# Substitutions in a nanobody against a staphylococcal YolD-like protein

The target is a YolD-like family protein from Staphylococcus, or possibly one domain of it: MIPEKYERLEQYIQGQNKIEKPLLSEDQIENINDTLASKMIDNTLAKIQYFANGYIKSVQGIIHKVDTLDSVLYIYTDDVLMPVKLTDIYNIE

The starting binder is a nanobody (VHH): QLQLVESGGGLVQAGGSMRLSCAASRNIFVFVMGWHRQAPGKQRELVAKILIDEPDYADSVKGRFTISRDNTKNTVYLQMNSLKVEDTAVYYCAARIPLNPGPYWGQGTQVTVSS

Co-folded model of the target and the binder:
Amino acid sequence: MIPEKYERLEQYIQGQNKIEKPLLSEDQIENINDTLASKMIDNTLAKIQYFANGYIKSVQGIIHKVDTLDSVLYIYTDDVLMPVKLTDIYNIE
Amino acid sequence: QLQLVESGGGLVQAGGSMRLSCAASRNIFVFVMGWHRQAPGKQRELVAKILIDEPDYADSVKGRFTISRDNTKNTVYLQMNSLKVEDTAVYYCAARIPLNPGPYWGQGTQVTVSS
């Protein structure tokens, strides 16, 4: 198998494993909001799971800011400030 | 559910001062908190908001009103100085929390400024 053909097959396989964006229950939403508040007050490490392009992805870092007007969370990871859409958040630990 | 309870309103003479308080039932004051007001026959308008330590004010109250918060008490304050008759309104506390639609509102507290 040539490298380019293998890469295209791998991309096709990834597309077959895509999920739809999960819907969160009211209890899940309340838990995420409480955890966000705690992590920001204590300035402690957070692990955020979020939906992107058909997959649940993860980022870990110190939450800098949550802007509920623009619906964006900013988190420092490896000294890079990364935006995460609030509507894409699946879980926070 | 989040509950917001305003207090501190009442009657005050023009030129006077008043401090409003908004107590929240949950630990959410690291998010956007604000004060709005509604005078009789007018639309509700933003007075002040705060995100963490970044306040923002309506032009009509800049230099006279100060928004602040105390995270240990889950409370947001509005210090109102140099009050004018046109500040007479019902003042509402509002909160926007990350994953909920639309803002939460308190019941309101009346502020009446007499000349």
């Amino acid at each position: 198998m040539i490298p380019e053909k293998y890469e295209r097959l791998e991309q096709y396989i990834q597309g077959q494993n895509k999920i739809e964006k999960p819907l969160l229950s009211e209890d899940q939403i309340e838990n995420i909001n409480d955890t966000l508040a705690s992590k920001m007050i204590d300035n402690t490490l957070a692990k955020i799971q979020y939906f992107a392009n058909g997959y649940i992805k993860s980022v870990q870092g110190i939450i800098h800011k949550v802007d509920t007007l623009d619906s964006v969370l900013y988190i420092y990871t490896d000294d890079v400030l990364m935006p995460v859409k609030l509507t894409d958040i699946y879980n926070i630990e | 559910q989040l509950q917001l309870v305003e207090s501190g309103g009442g009657l005050v003479q023009a030129g006077g001062s008043m401090r409003l308080s908004c107590a929240a039932s949950r630990n959410i004051f690291v998010f956007v908190m604000g004060w709005h007001r509604q005078a009789p026959g007018k639309q509700r308008e933003l007075v002040a908001k705060i995100l963490i330590d970044e306040p923002d004010y309506a032009d009509s109250v800049k230099g006279r009103f100060t928004i602040s918060r105390d995270n240990t008490k889950n409370t947001v304050y509005l210090q109102m100085n140099s009050l004018k008759v046109e500040d007479t309104a019902v003042y509402y506390c509002a909160a926007r929390i990350p994953l909920n639609p639309g803002p939460y509102w308190g019941q309101g507290t009346q502020v009446t400024v007499s000349s």

The site centres on a helical stretch of the target, where acidic Glu30 and Asp34 and polar Asn33 lie among hydrophobic Ile29, Ile32, Leu36, Ala37, Met40 and Ile41. It also takes in the segment from Lys65 to Leu69, which runs through a strand into a loop, along with Leu86 and Ile89.

All structures and binding effects described here are computed, and none is measured. Residues are numbered sequentially along each chain, without an antibody numbering scheme. Every substitution is in the binder, and each mutant is compared with the baseline, the best design so far.

## 1. p.Ile97Thr and p.Pro98Asn

This CDR3 mutant is predicted to bind worse. In the baseline, binder Pro98 rests against target Asn33, Leu36, Val66, Thr68 and Leu86, while Ile97 only grazes the site. The mutant cannot be placed reliably, so its contacts are unknown. A polar asparagine may suit the largely hydrophobic patch poorly, but the two substitutions are not separated.

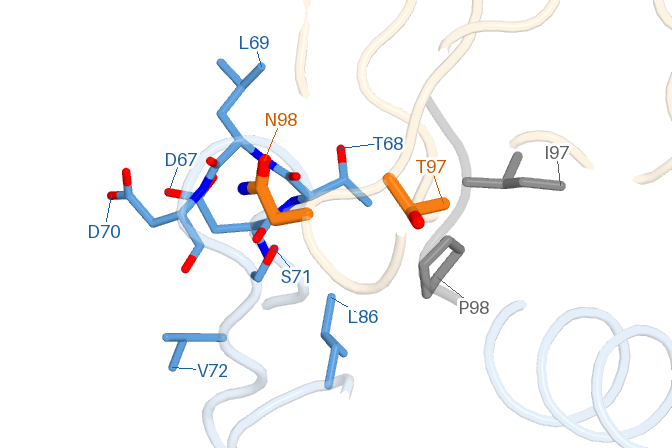
Close-up of p.Ile97Thr and p.Pro98Asn overlaid on the baseline pose near target Thr68, Leu69 and Leu86, with old side chains gray, new ones orange and target residues blue. Dashes in these pictures mark polar contacts in a single prediction; the text counts only contacts that most of the models share.

## 2. p.Asn27Ile and p.Glu54Asp

Predicted binding is reduced. Asn27 in CDR1 brushes target Ala37 and Ile41, and Glu54 in CDR2 forms a salt bridge with target Lys65. Aspartate keeps the charge with less reach, while isoleucine replaces an amide with hydrocarbon. Without a dependable model of the mutant, either could be responsible.

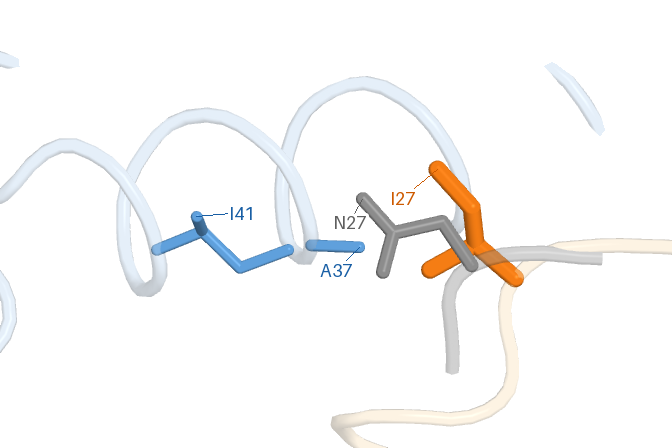
Close-up of p.Asn27Ile with target Ala37 and Ile41.

## 3. p.Pro98Leu

On its own, this substitution is expected to hurt. Leucine is hydrophobic, like target Leu36, Val66 and Leu86 around the proline, yet the mutant has no clear binding position. Hydrophobicity alone therefore seems insufficient: the compact ring, or its restraint on the CDR3 backbone, probably matters too.

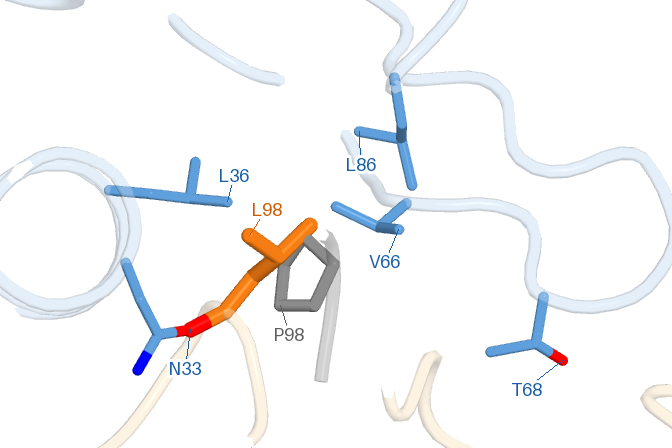
Close-up of p.Pro98Leu among target Asn33, Leu36, Val66, Thr68 and Leu86.

## 4. p.Val32Gln

Predicted binding is essentially unchanged, and the baseline keeps valine. Val32 in CDR1 leans on target Leu69, whereas glutamine only skims Thr68 and Leu69. Elsewhere, binder Arg96 gains contact with target Thr68, and Glu54 loses its salt bridge to target Lys65. These changes may offset one another, or each may count for little.

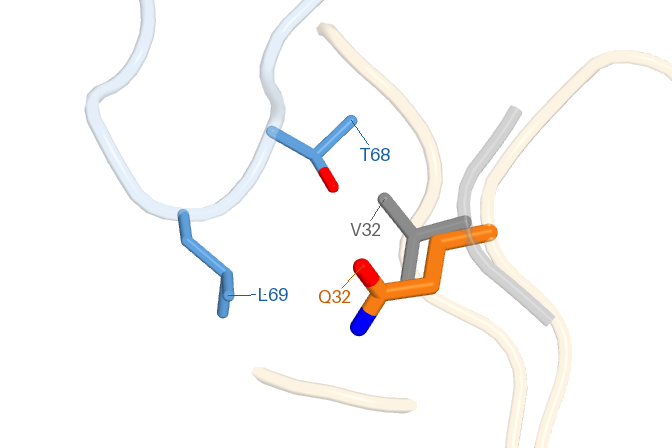
Close-up of p.Val32Gln beside target Thr68 and Leu69.

## 5. p.Phe31Trp and p.Arg96Ser

With this pair, predicted binding is weaker. Phe31 in CDR1 lies against target Leu36, Ala37 and Val66, and Arg96 in CDR3 against target Leu69. Tryptophan may be too bulky or serine too short, but the mutant's placement is too uncertain to decide.

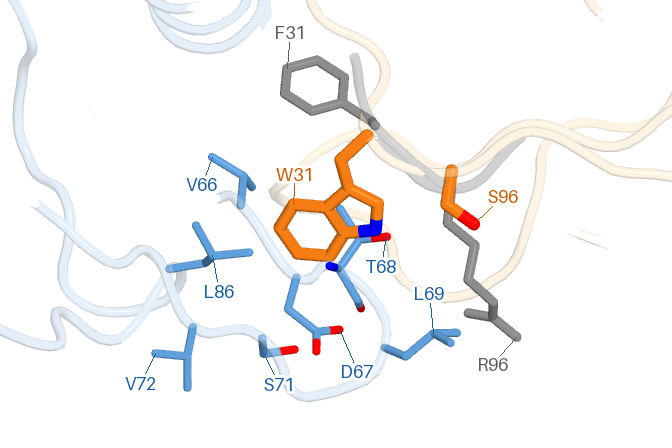
Overlay of p.Phe31Trp and p.Arg96Ser on the baseline pose, near target Val66, Thr68 and Leu69.

## 6. p.Val30Thr

Predicted binding is improved, and this mutant becomes the baseline. Val30 in CDR1 contacts target Ala37, Met40 and Ile41. Threonine, similar in shape but bearing a hydroxyl, keeps Ala37 and makes a backbone hydrogen bond to target Thr68.

Binder Val32 also gains packing with target Thr68, as does Leu99 with target Asn33. Meanwhile binder Phe31, Arg96 and Pro98 lose packing with target Ala37, Leu69 and Leu86, respectively. The benefit plausibly comes from the loops settling differently and allowing the new hydrogen bond.

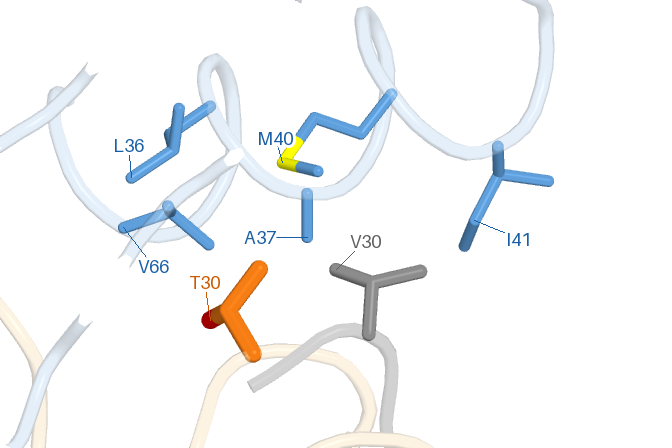
Close-up of p.Val30Thr with target Leu36, Ala37, Met40, Ile41 and Val66.

## 7. p.Ile97Pro, p.Leu99Phe and p.Asn100Ala

This mutant is predicted to bind worse than the Thr30 baseline. All three original CDR3 residues meet target Asn33: Ile97 by packing, Leu99 by packing and a backbone hydrogen bond, and Asn100 by a hydrogen bond. Leu99 also nestles among target Ile32, Leu86 and Ile89. No reliable complex emerges, but phenylalanine might crowd this cluster, and alanine lacks a hydrogen-bonding side chain.

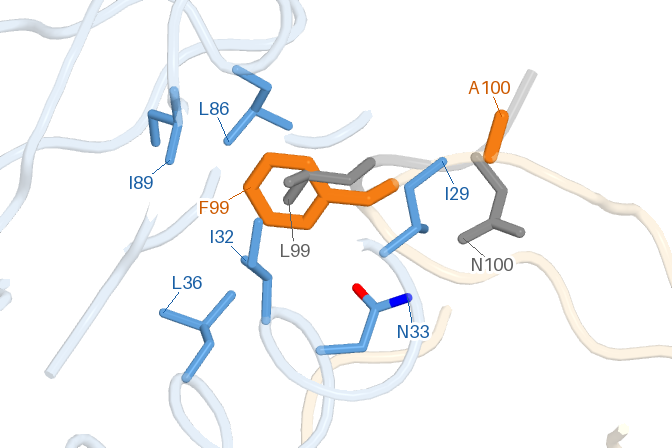
Close-up of p.Leu99Phe and p.Asn100Ala near target Ile32, Asn33, Leu86 and Ile89.

## 8. p.Arg26Thr, p.Arg96Thr and p.Leu99Ser

Predicted binding is much weaker. Arg26 in CDR1 forms a salt bridge with target Glu30, while binder Arg96 now hardly reaches target Thr68. The new contacts are unresolved. Losing both the charge at 26 and the hydrophobic side chain at 99 could explain the large drop, although neither loss is isolated here.

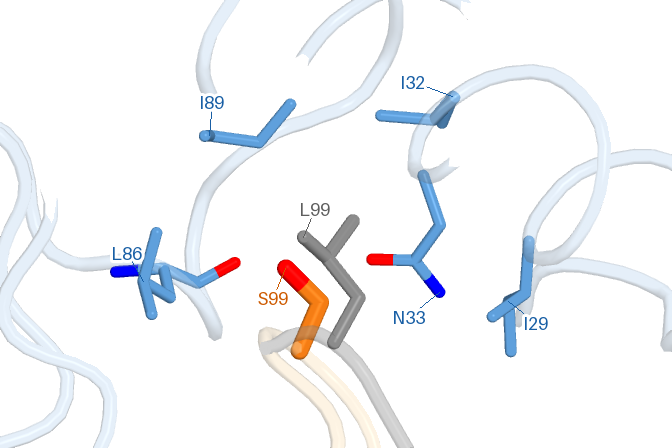
Overlay of p.Leu99Ser on the baseline pose, with target Ile29, Ile32, Asn33, Leu86 and Ile89.

## 9. p.Ile97Pro and p.Leu99Gly

Together these substitutions are expected to hurt greatly. Glycine offers no side chain to target Ile32, Leu86 and Ile89 and makes CDR3 more flexible, while proline replaces the isoleucine beside target Asn33. The mutant has no trustworthy pose, but removal of Leu99 is a feature it shares with mutants 7 and 8.

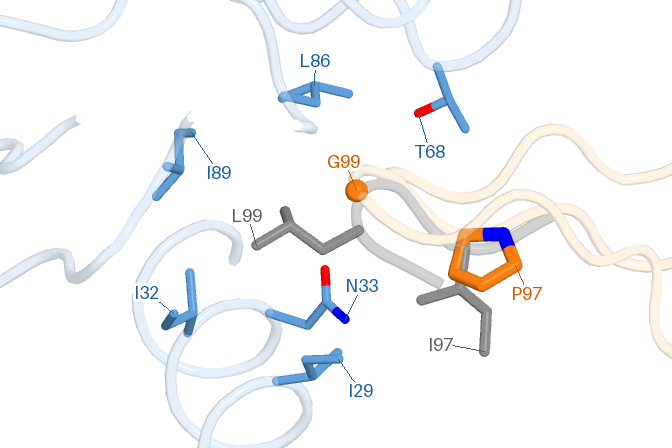
Overlay of p.Ile97Pro and p.Leu99Gly on the baseline pose, near target Ile32, Asn33, Thr68 and Leu86.

## 10. p.Lys49Phe, p.Ile97Glu and p.Leu99Ile

The combination reduces predicted binding. Lys49 in CDR2 touches target Leu69 in the baseline, and the mutant's arrangement is uncertain. Isoleucine at 99 branches closer to the backbone than leucine and may fit the hydrophobic cluster less well. The new ring at 49 or the negative charge at 97 could equally contribute.

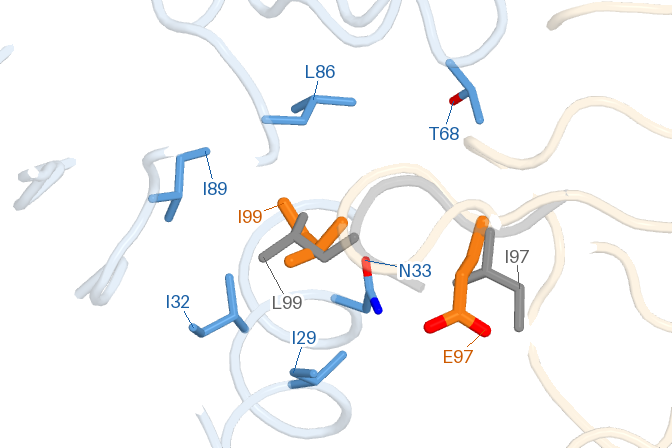
Overlay of p.Ile97Glu and p.Leu99Ile on the baseline pose, near target Ile32, Asn33, Thr68 and Ile89.

## 11. p.Leu99Glu and p.Asn100Ser

This mutant is predicted to bind far worse. In the baseline geometry, glutamate would bring a charge among target Ile32, Leu86 and Ile89, where shedding water is costly. Serine might also fall short of target Asn33. Both explanations are inferences, since the mutant cannot be positioned with confidence.

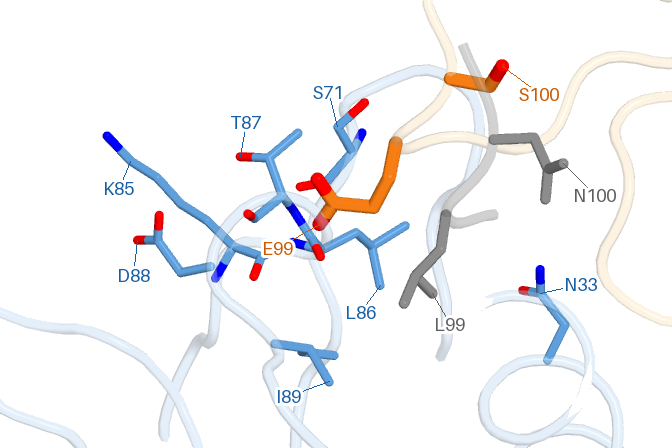
Overlay of p.Leu99Glu and p.Asn100Ser on the baseline pose, near target Asn33, Leu86, Asp88 and Ile89.

## 12. p.Arg26Asn and p.Thr30Asn

Predicted binding is weaker for this CDR1 pair. Neutral asparagine cannot reproduce the salt bridge from Arg26 to target Glu30, and it lacks the branched shape that Thr30 presents to target Ala37. Whether the backbone bond to target Thr68 survives is unknown, as the modelled complex is unreliable.

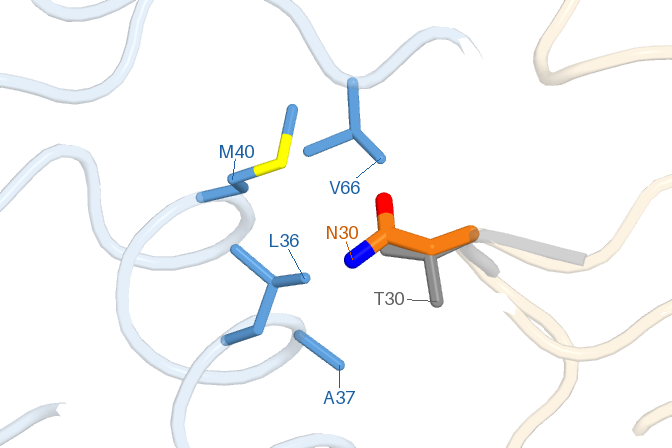
Close-up of p.Thr30Asn with target Leu36, Ala37, Met40 and Val66.

## 13. p.Asp53Gly, p.Asn100Ala and p.Gly102Ser

Predicted binding is sharply reduced. Of the three binder residues, only Asn100 has a consistent partner, through its hydrogen bond to target Asn33. Losing that bond may matter, but so may adding a glycine to CDR2 and removing one from CDR3, which can alter loop shape. With no settled pose, contacts do not explain the size of the drop.

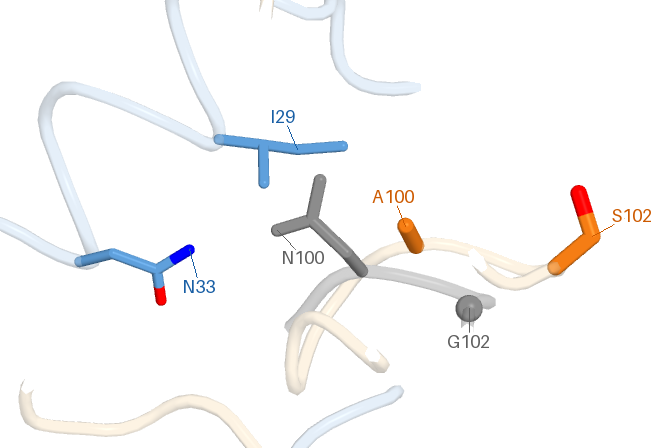
Close-up of p.Asn100Ala and p.Gly102Ser with target Ile29 and Asn33.

## 14. p.Arg26Gly

This single substitution makes predicted binding much weaker. Arg26 both lies along target Glu30 and pairs with its charge, and glycine can do neither. Although the mutant's contacts are undetermined, the result isolates position 26 and fits mutants 8 and 12. Extra flexibility in CDR1 may add to the cost.

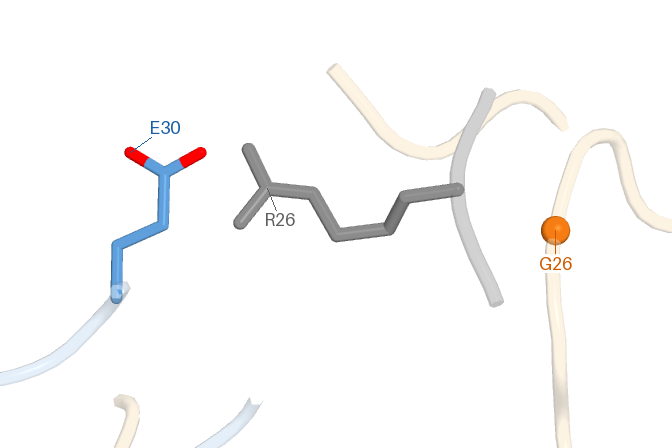
Close-up of p.Arg26Gly beside target Glu30.

## 15. p.Ile52Arg and p.Ile97Pro

Predicted binding is much stronger, and both substitutions enter the baseline. Ile52 in CDR2 has no stable partner, and arginine only brushes target Met40. At 97, packing against target Asn33 gives way to glancing contact with Asn33 and Thr68.

Elsewhere, binder Asn27, Leu51 and Pro98 gain packing with target Ala37, Leu69 and Leu86, respectively, while binder Thr30, Lys49 and Leu51 lose it with target Ala37, Leu69 and Asp67. The direct contacts do not explain so large a gain. Proline may stiffen CDR3 favorably, or arginine may complement the acidic target, but neither can take sole credit. Pro97 is at least tolerated here, suggesting that mutants 7 and 9 suffer from their other substitutions.

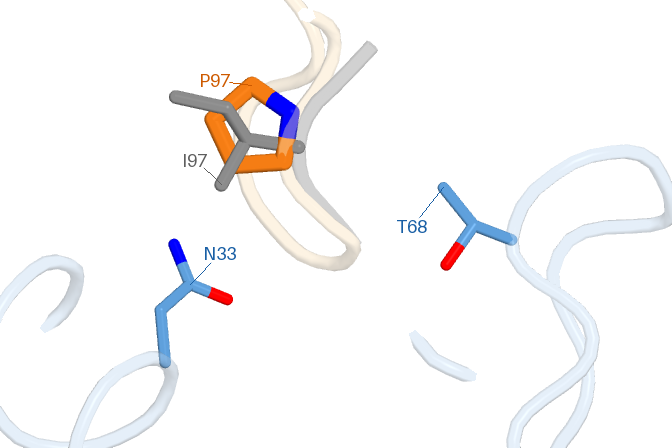
Close-up of p.Ile97Pro with target Asn33 and Thr68.

## 16. p.Phe31Tyr, p.Leu51Tyr and p.Arg52Phe

This mutant is predicted to bind better and becomes the baseline. In CDR2, Leu51 touches target Leu69, whereas tyrosine lies against Asp67 and Thr68 and hydrogen-bonds to the target backbone at Val66 and Thr68. Its ring supplies packing surface, and its hydroxyl can both donate and accept hydrogen bonds.

Binder residue 31 only grazes target Asn33 before and after. Phe52 skims target Met40, as arginine does, and also Val66, while binder Thr30 trades target Val66 for Ala37. Tyr51 offers the most plausible explanation, though it is not tested alone.

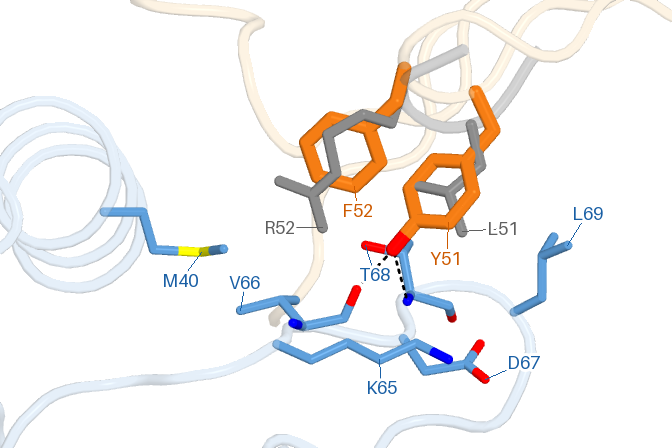
Close-up of p.Leu51Tyr and p.Arg52Phe with target Met40, Val66, Asp67, Thr68 and Leu69.

## 17. p.Tyr51Asn, p.Phe52Gln and p.Pro98Gln

These substitutions are expected to hurt severely, so the baseline stands. Asparagine is probably too short to reach the target backbone as Tyr51 does, and glutamine at 98 brings a flexible polar chain toward target Leu36, Val66 and Leu86. Phe52 has only light contacts to lose. The mutant yields no convincing pose, and the effects cannot be separated.

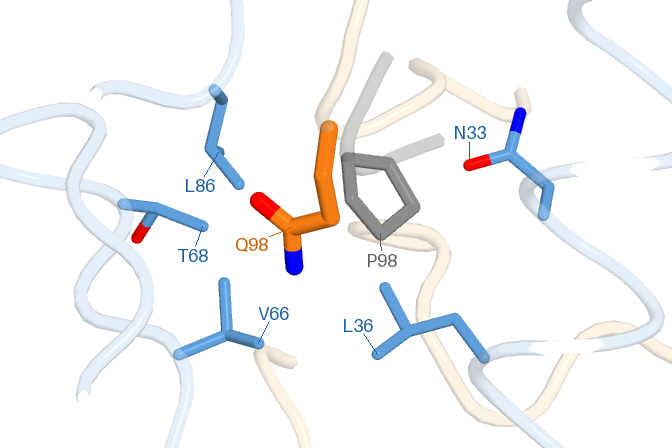
Close-up of p.Pro98Gln among target Asn33, Leu36, Val66, Thr68 and Leu86.

## What the predictions favor

The best design overall is mutant 16: QLQLVESGGGLVQAGGSMRLSCAASRNIFTYVMGWHRQAPGKQRELVAKIYFDEPDYADSVKGRFTISRDNTKNTVYLQMNSLKVEDTAVYYCAARPPLNPGPYWGQGTQVTVSS

It differs from the start by p.Val30Thr, p.Phe31Tyr, p.Leu51Tyr, p.Ile52Phe and p.Ile97Pro. Its predicted binding is much stronger, and its interface is modelled with confidence.

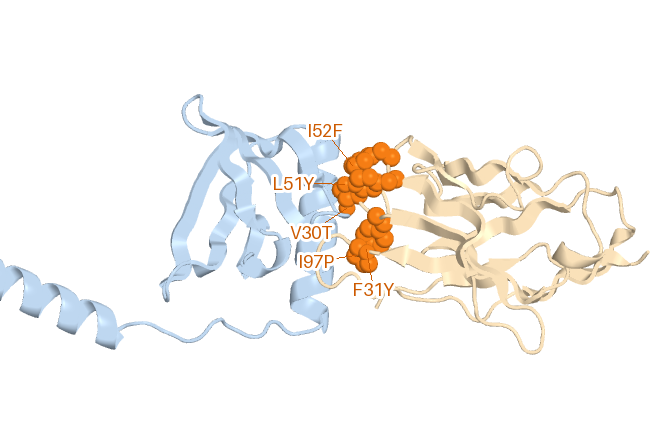
The whole final complex, with the target pale blue, the binder pale orange and side chains that differ from the start as orange spheres.

Opposite target Glu30 and Asp34, the predictions favor a long, positive side chain, supplied by binder Arg26. Binder Gln1 and Leu2 add backbone hydrogen bonds to Glu30. The hydrophobic surface appears to call for particular shapes: compact Pro98 against target Leu36, Val66 and Leu86, and Leu99 among target Ile32, Leu86 and Ile89, with its backbone bonded to Asn33. Binder Asn100, which now rests against target Ile29, seems worth keeping, though it is never changed alone.

Along target Val66 to Thr68, the predictions favor hydrogen bonding, from small, branched Thr30 and long, aromatic Tyr51. The support for Tyr51, like that for Pro97, Tyr31 and Phe52, comes only from combined substitutions. The predictions argue against removing Arg26 or replacing Pro98 and, on the evidence of combined mutants, against making position 99 smaller, charged or differently shaped.